# Side-chain swaps in a minibinder against a Myxococcia Roadblock/LAMTOR2 protein

The site on this Roadblock/LAMTOR2 domain-containing protein from Myxococcia combines charged and nonpolar chemistry. A strand and adjoining loops present lysine, glutamate and exposed backbone, while a helix presents glycine and tyrosine among basic residues. A 74-residue minibinder must cover this mixed surface and compensate the polar groups it takes out of water. All structures and binding effects described here are computed, and none is measured.

Target sequence: MDFRDHLQKIAEGVDGTLFATLMGYDGVAVAEFQADTNGEAQIDVPSLLVEYSAVLAQITRNASPDAGKLEELSMKSERLTTIIRPVSQEYFLALALRPEANAGKGRYLLRINAPKIQQDLH

Starting binder sequence: MSEPERLLWVAQRDRRQAVMSLAFFQGVLAEHLAAGGGNEEAIRLDRADIQWYKNEIAYYDREIVRLEGAVAAQ

Co-folded model of the target and the binder:
């Protein structure tokens, strides 16, 4: 199963998904899945995640040895919920949801799929 | 819509989301318990998420009461 197929399965598992991606901390997506929004998306989620990748790179690089590595970050804003799960030193999964979506399900799907995706990254 | 009315709507929406997340993890926990041994870490994580969403629901219950009072006072 290629990375886009993994992302599609995750996205389809949560009603209200807008976008899913496997992205490097350099802001370059390995793969992505855009949910069907009738072509009139109000939020440019891919560009927003590129901006987030720079912040995540700083968080990851500056991680405290005592606290350990980042495992999960959830950001809730007025019109968007973004869930991020690191899968390696180079890549993270991101899932963007409508605010009313089942965020717990999104968090779970990222958690159980991250090891599978990491294995395929070699 | 007034700011308290908007905040009330947001709190009610977020409570509904927390209720859905709680129900989801209760189902996942039930599946892990039925599967038998070898998944103790998964069960621990399920219970932690269940408690976290219960705490969120309790928070939103208090916020909704406060915001209903603010709306009534305007």
């Amino acid at each position: 199963m290629d990375f886009r197929d993994h992302l599609q399965k995750i996205a389809e598992g949560v009603d209200g998904t807008l976008f899913a991606t496997l992205m490097g901390y350099d802001g370059v997506a390995v793969a992505e899945f855009q949910a069907d929004t009738n072509g009139e998306a109000q939020i440019d989620v891919p560009s927003l995640l590129v901006e987030y990748s720079a912040v995540l790179a700083q968080i990851t690089r500056n991680a405290s040895p005592d606290a350990g590595k980042l495992e999960e970050l959830s950001m809730k804003s007025e019109r968007l919920t973004t869930i991020i799960r690191p899968v390696s030193q180079e890549y993270f999964l991101a899932l963007a949801l409508r605010p009313e979506a089942n965020a717990g399900k999104g968090r779970y799907l990222l958690r159980i799929n991250a090891p599978k995706i990491q294995q395929d990254l070699h | 819509m007034s700011e308290p009315e908007r905040l009330l709507w947001v709190a009610q929406r977020d409570r509904r989301q927390a209720v859905m997340s709680l129900a989801f993890f209760q189902g996942v926990l039930a599946e892990h318990l039925a599967a038998g041994g070898g998944n103790e870490e998964a069960i621990r994580l399920d219970r932690a998420d269940i408690q976290w969403y219960k705490n969120e629901i309790a928070y939103y219950d208090r916020e909704i009461v406060r915001l209903e009072g603010a709306v009534a006072a305007q």

Each mutant is made from, and compared with, the working design, the best so far. Residues numbered 74 or below belong to the binder, and higher numbers to the target.

## 1. Position 25

With alanine in place of Phe25, the binder is predicted to bind far less avidly. The phenyl ring, on the binder's first helix, rests against target Gly104 and Tyr108, whereas the mutant cannot be placed reliably. A methyl group is probably too small to cover this patch.

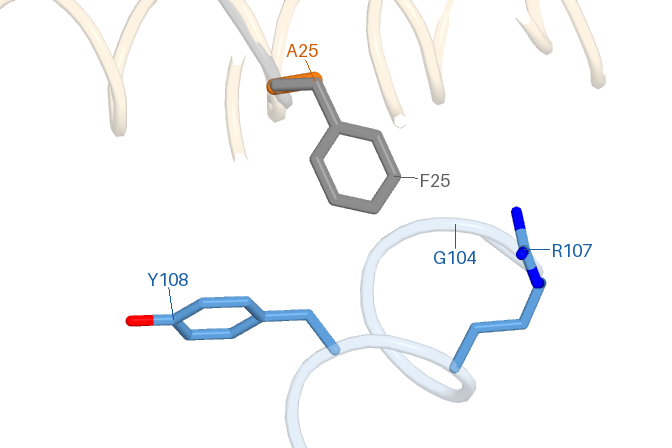
Alanine in place of Phe25 near target Gly104, Arg107 and Tyr108, with the old side chain gray, the new one orange and the target's residues blue. The close-ups each come from a single predicted structure, whose polar contacts are dashed; some don't hold up in repeat predictions, and the text doesn't count them.

## 2. Position 25

For asparagine in place of Phe25, the predicted bottom line is poorer binding. Asn25 only grazes Gly104 and loses Tyr108. Its short, polar amide seems a poor substitute for a hydrophobic group.

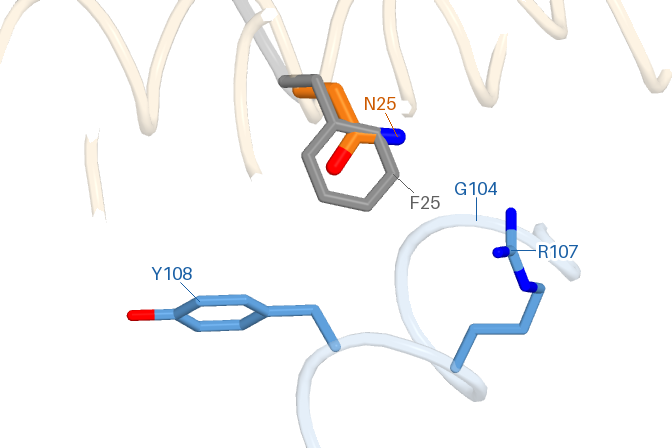
Asparagine in place of Phe25, with target Gly104, Arg107 and Tyr108.

## 3. Position 47

Modeling suggests that, with glutamate in place of Arg47, the binder roughly retains its affinity. Neither side chain at this second-helix position engages the target consistently, which may explain why charge reversal is tolerated. The swap is not kept.

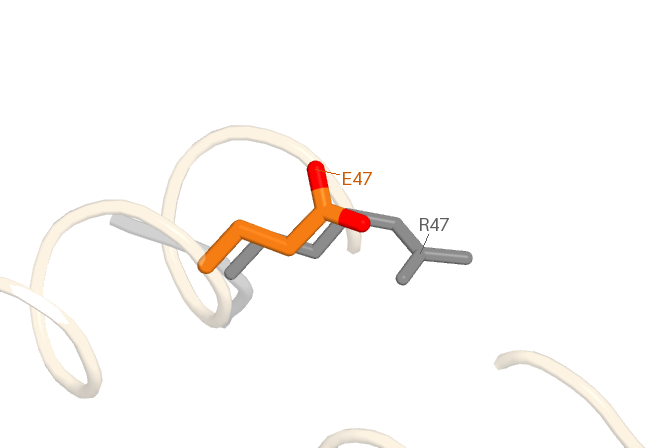
Glutamate in place of Arg47, with no target residue near enough to draw.

## 4. Positions 24 and 25

Our model suggests that isoleucine in place of Phe24, together with serine in place of Phe25, severely hinders recognition. The original rings cover Gly104 and Tyr108, and Phe24 also meets Lys105. The mutant has no dependable bound arrangement, plausibly because so much nonpolar surface is removed.

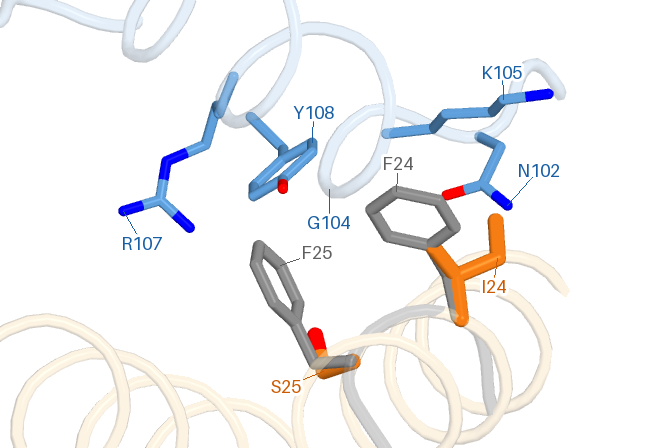
Isoleucine in place of Phe24 and serine in place of Phe25, overlaid on the earlier pose with target Gly104, Lys105 and Tyr108.

## 5. Positions 13 and 53

Predicted binding with lysine in place of both Arg13 and Tyr53 is much weaker. Arg13 lies against Pro99, while Tyr53 covers Gly104 and hydrogen-bonds to Arg107. The mutant's placement is uncertain. Lys53 could bring positive charge close to Arg107, but either swap may be responsible.

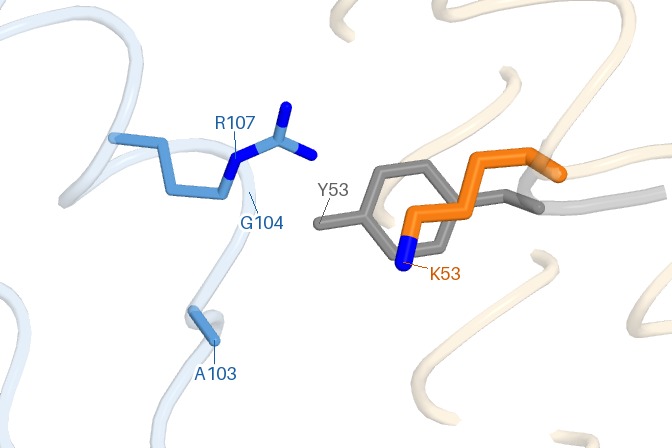
Lysine in place of Tyr53, with target Ala103, Gly104 and Arg107.

## 6. Position 17

With glutamate in place of Gln17, the binder is expected to bind more avidly. Gln17, on the first helix, hydrogen-bonds to the Ala101 backbone and touches Ala103. Glu17 stays against Ala103, bonds to that residue's backbone instead, and forms a salt bridge with Lys76, which binder Asp14 gives up. A carboxylate appears well suited to serving lysine and backbone at once. This mutant becomes the working design.

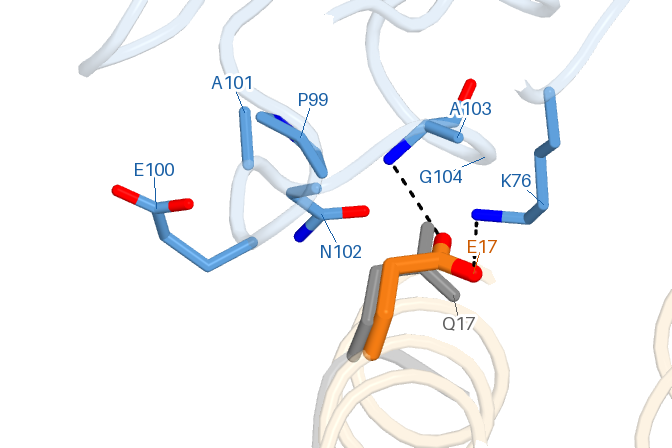
Glutamate in place of Gln17, with target Lys76, Ala101 and Ala103.

## 7. Positions 10 and 42

For isoleucine in place of Val10 and glutamate in place of Ala42, the computed verdict is improved binding. Ile10, a carbon larger than valine, now reaches target Glu78 from the first helix. Position 42, on the second helix, has no persistent contact before or after. Added packing and longer-range attraction to the basic target helix could each contribute, and both swaps are carried forward.

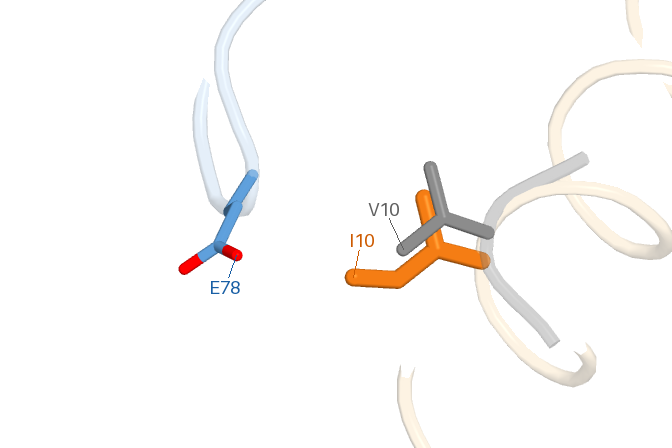
Isoleucine in place of Val10, with target Glu78.

## 8. Positions 10 and 53

Modeling suggests that affinity is largely retained with histidine in place of Ile10 and threonine in place of Tyr53. His10 still lies against Glu78, but Thr53 gives up the tyrosine's contacts with Gly104 and Arg107. Either those are dispensable or histidine offsets their loss. Neither swap is kept.

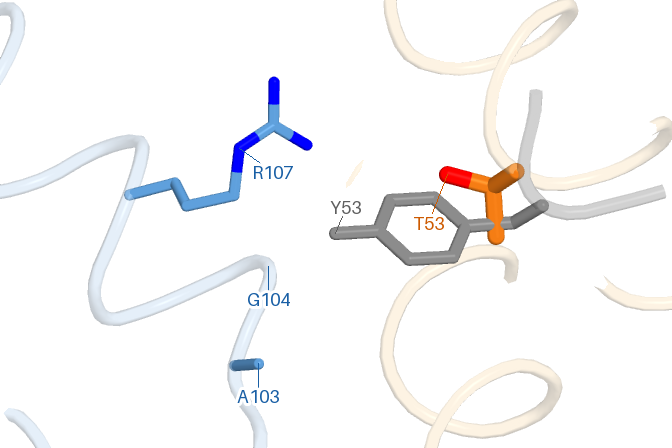
Threonine in place of Tyr53, with target Ala103, Gly104 and Arg107.

## 9. Positions 25 and 45

Our model suggests that methionine in place of Phe25, with phenylalanine in place of Leu45, hinders recognition. Met25 only brushes Gly104, Tyr108 and Arg111, while Phe45 leans on Arg111 as leucine does. Binder Tyr53 gains a hydrogen bond to the Gly104 backbone, but Asp49 loses its salt bridge with Arg111. Flexible methionine or crowding by the new ring could be the cause.

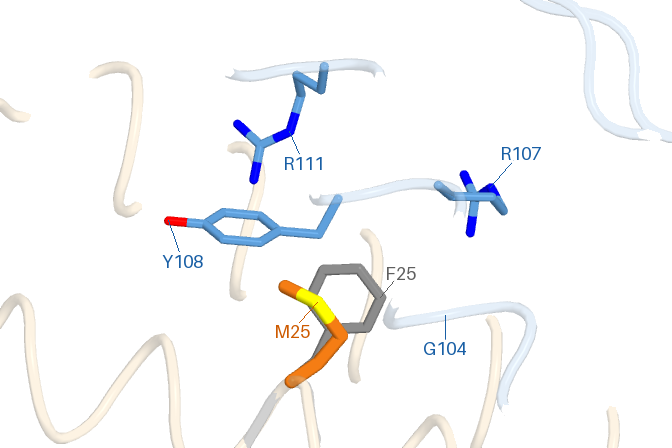
Methionine in place of Phe25, with target Gly104, Tyr108 and Arg111.

## 10. Positions 13 and 42

Computed binding with lysine in place of Arg13 and aspartate in place of Glu42 is much weaker. In the working design, Arg13 hydrogen-bonds to the Glu78 backbone and lies along Pro99 and Glu100. Lys13 keeps only Pro99, and Asp42 makes a marginal new contact with Arg111. Ile10 also leaves Glu78, and Tyr53 stops resting on Gly104. Both swaps conserve charge, so reach or shape probably matters.

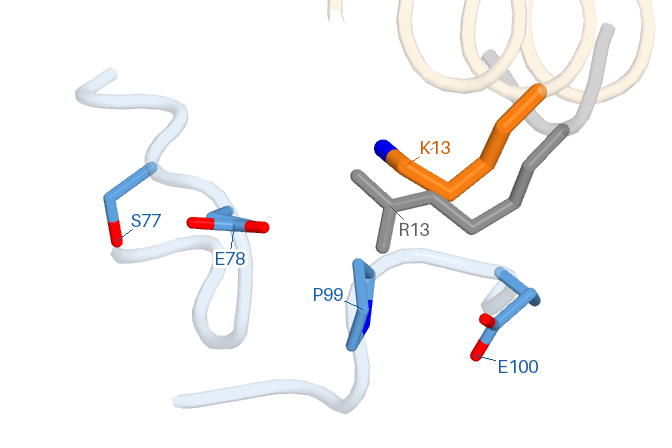
Lysine in place of Arg13, with target Glu78, Pro99 and Glu100.

## 11. Position 6

With methionine in place of Arg6, the binder may well bind less avidly, according to the prediction. Neutral methionine cannot sustain the arginine's salt bridge with Glu78, and Ile10 loses touch with that residue too. The charge pair may hold this end of the first helix against the target.

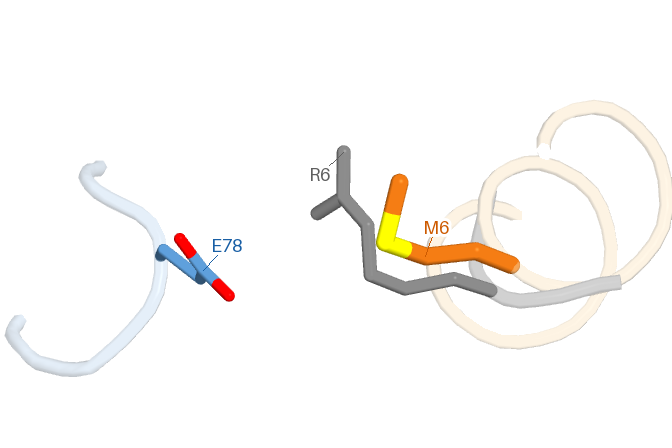
Methionine in place of Arg6, with target Glu78.

## 12. Position 42

For aspartate in place of Glu42 alone, the predicted result is essentially unaffected binding. Neither acid holds a lasting contact, and Glu42 stays. This implicates Lys13 in the loss seen in mutant 10, probably because lysine lacks arginine's broad, hydrogen-bonding guanidinium group.

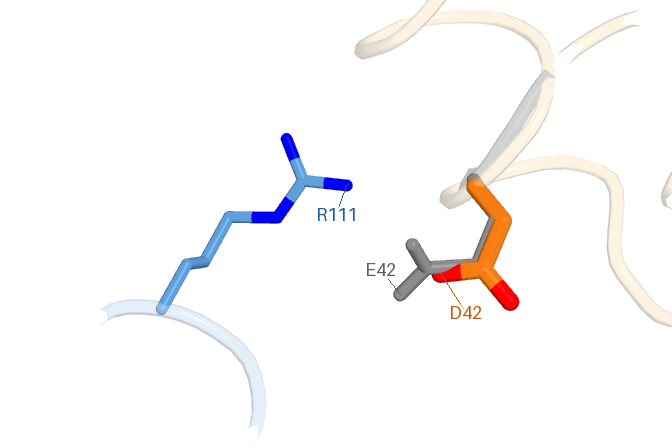
Aspartate in place of Glu42, with target Arg111.

## 13. Positions 32 and 60

Modeling suggests that, with valine in place of His32 and glutamine in place of Tyr60, affinity stays about the same. His32's faint contact with Tyr108 disappears, and position 60 has no regular partner either way. Both seem peripheral, and even the loss of the Asp49 salt bridge with Arg111 carries no evident cost. The working design is unchanged.

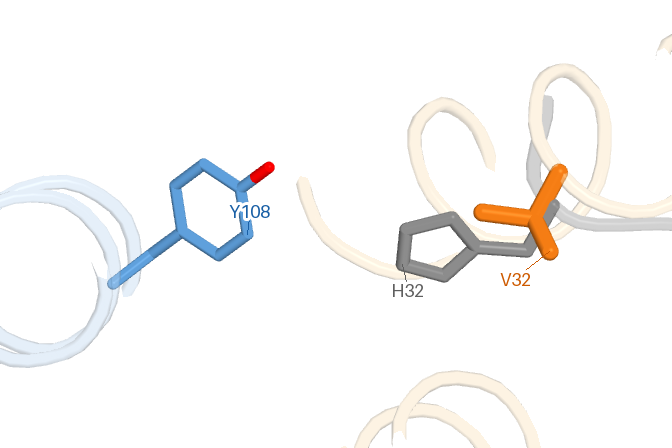
Valine in place of His32, with target Tyr108.

## 14. Positions 21 and 25

Our model suggests that valine in place of Ser21, with asparagine in place of Phe25, greatly hinders recognition. No trustworthy complex emerges. Ser21 normally hydrogen-bonds to Asn102 and the Gly104 backbone, which valine's side chain cannot do. This plausibly compounds the loss of the ring over Gly104 and Tyr108, already unfavorable in mutant 2.

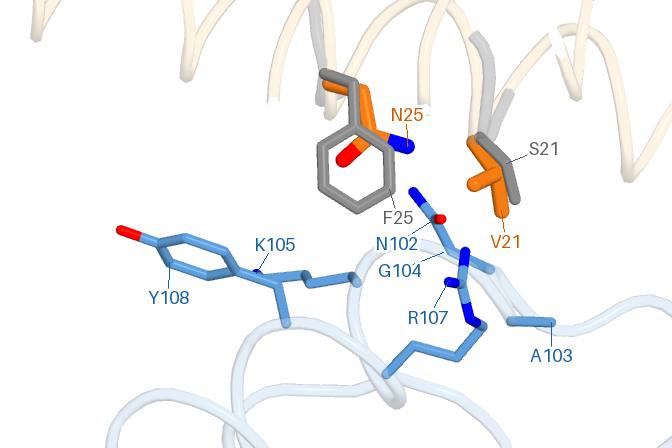
Valine in place of Ser21 and asparagine in place of Phe25, overlaid on the earlier pose with target Asn102, Gly104 and Tyr108.

## 15. Positions 25 and 56

Predicted binding with leucine in place of Phe25 and glutamine in place of Glu56 is stronger. Leu25 touches Gly104 and Tyr108 more lightly than phenylalanine, and position 56, on the second helix, remains without a stable partner. Backbone hydrogen bonds appear from Met20 to Asn102, from Ser21 to Ala103 and from Tyr53 to Gly104, although Met20 no longer rests on Asn102, nor Phe24 on Gly104. Compact, hydrophobic leucine may let the helices settle differently, but neither swap is tested alone. Both enter the working design.

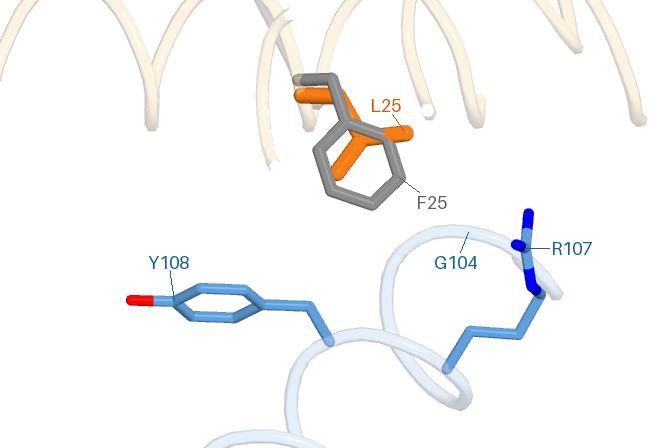
Leucine in place of Phe25, with target Gly104, Arg107 and Tyr108.

## 16. Positions 21 and 46

With histidine in place of Ser21 and tyrosine in place of Asp46, the binder is predicted to bind far less avidly. Ser21 bonds to Asn102 and the backbone of Ala103 and Gly104, and Asp46 pairs with Arg111 in the working design. The mutant finds no convincing position. Histidine may be too bulky for the serine's space, and tyrosine removes a complementary charge.

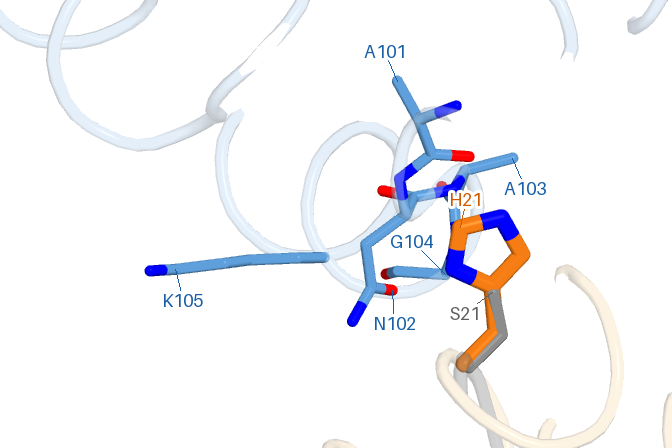
Histidine in place of Ser21, overlaid on the earlier pose with target Asn102, Ala103 and Gly104.

## 17. Positions 45 and 60

For glutamine in place of Leu45 and aspartate in place of Tyr60, the modeled outcome is much poorer binding. Gln45 keeps leucine's contact with Arg111 and adds a hydrogen bond, but Glu42 loses the salt bridge it makes there in the working design. Asp60 drops the tyrosine's slight contact with Lys76, and Ile10 leaves Glu78. Glutamine may compete with Glu42, though the contacts do not fully explain so large a loss.

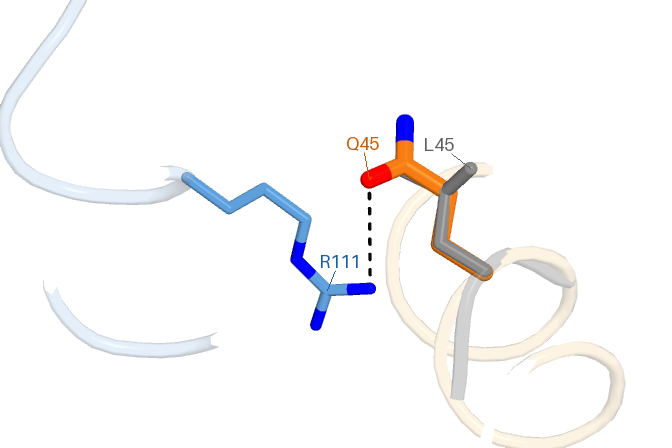
Glutamine in place of Leu45, with target Arg111.

## 18. Positions 13 and 14

Modeling suggests a large loss of affinity with asparagine in place of Arg13 and tyrosine in place of Asp14. Asn13 retains none of the contacts with Glu78, Pro99 and Glu100. Tyr14 still touches Lys76 and hydrogen-bonds to the Ser77 backbone, but forfeits the salt bridge with Lys76 that Asp14 has regained in the working design. The result fits a need for arginine at 13, although either swap could contribute.

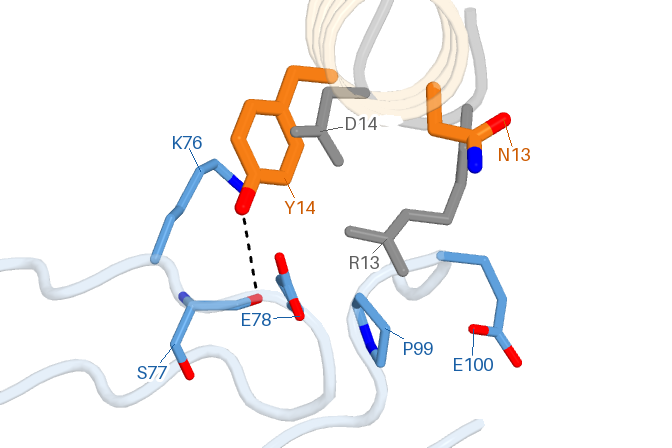
Asparagine in place of Arg13 and tyrosine in place of Asp14, with target Lys76, Ser77, Glu78, Pro99 and Glu100.

## 19. Positions 28 and 52

Our model suggests that serine in place of Val28, with tyrosine in place of Trp52, strongly hinders recognition. Val28 sits against Tyr108, which Ser28 scarcely reaches, while either aromatic residue at 52 only skims Arg107. Lost hydrophobic cover is a plausible cause, but replacing tryptophan could also disturb the binder's own packing.

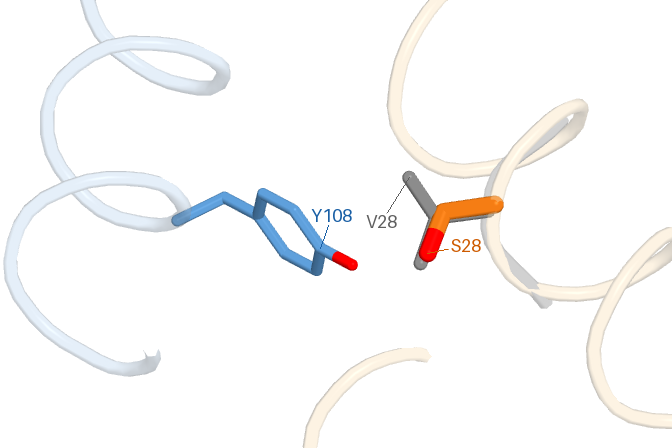
Serine in place of Val28, with target Tyr108.

## What the predictions favor at this site

The best design is mutant 15, which carries Ile10, Glu17, Leu25, Glu42 and Gln56. It has a confidently modeled interface and is predicted to bind far better than the starting design.

Final binder sequence: MSEPERLLWIAQRDRREAVMSLAFLQGVLAEHLAAGGGNEEEIRLDRADIQWYKNQIAYYDREIVRLEGAVAAQ

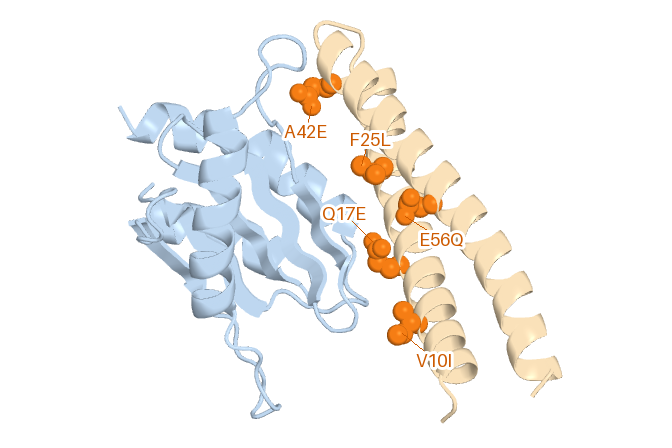
The final complex, with the target pale blue, the binder pale orange and side chains that differ from the start as orange spheres.

Along the target's strand and loops, the predictions favor matched charges and backbone hydrogen bonds: Arg6 and Ile10 at Glu78, Arg13 along Pro99 and Glu100, and Asp14 and Glu17 at Lys76. Small, polar Ser21 suits the stretch from Asn102 to Gly104.

On the target's helix, they favor hydrophobic residues at 24, 25 and 28 around Tyr108, with Leu45 beside Arg111. Glu42, Asp46 and Asp49 pair with Arg111, and Asp49 also with Arg107. Tyr53 contacts Gly104 and Arg107 but may be replaceable, while positions 32, 47 and 60 tolerate some change.

The predictions argue against replacing Arg13, even with lysine, removing the charge at 6, or placing very small or polar residues at 25. On the less certain evidence of paired swaps, they also disfavor larger residues at 21 and polar ones at 28 or 45.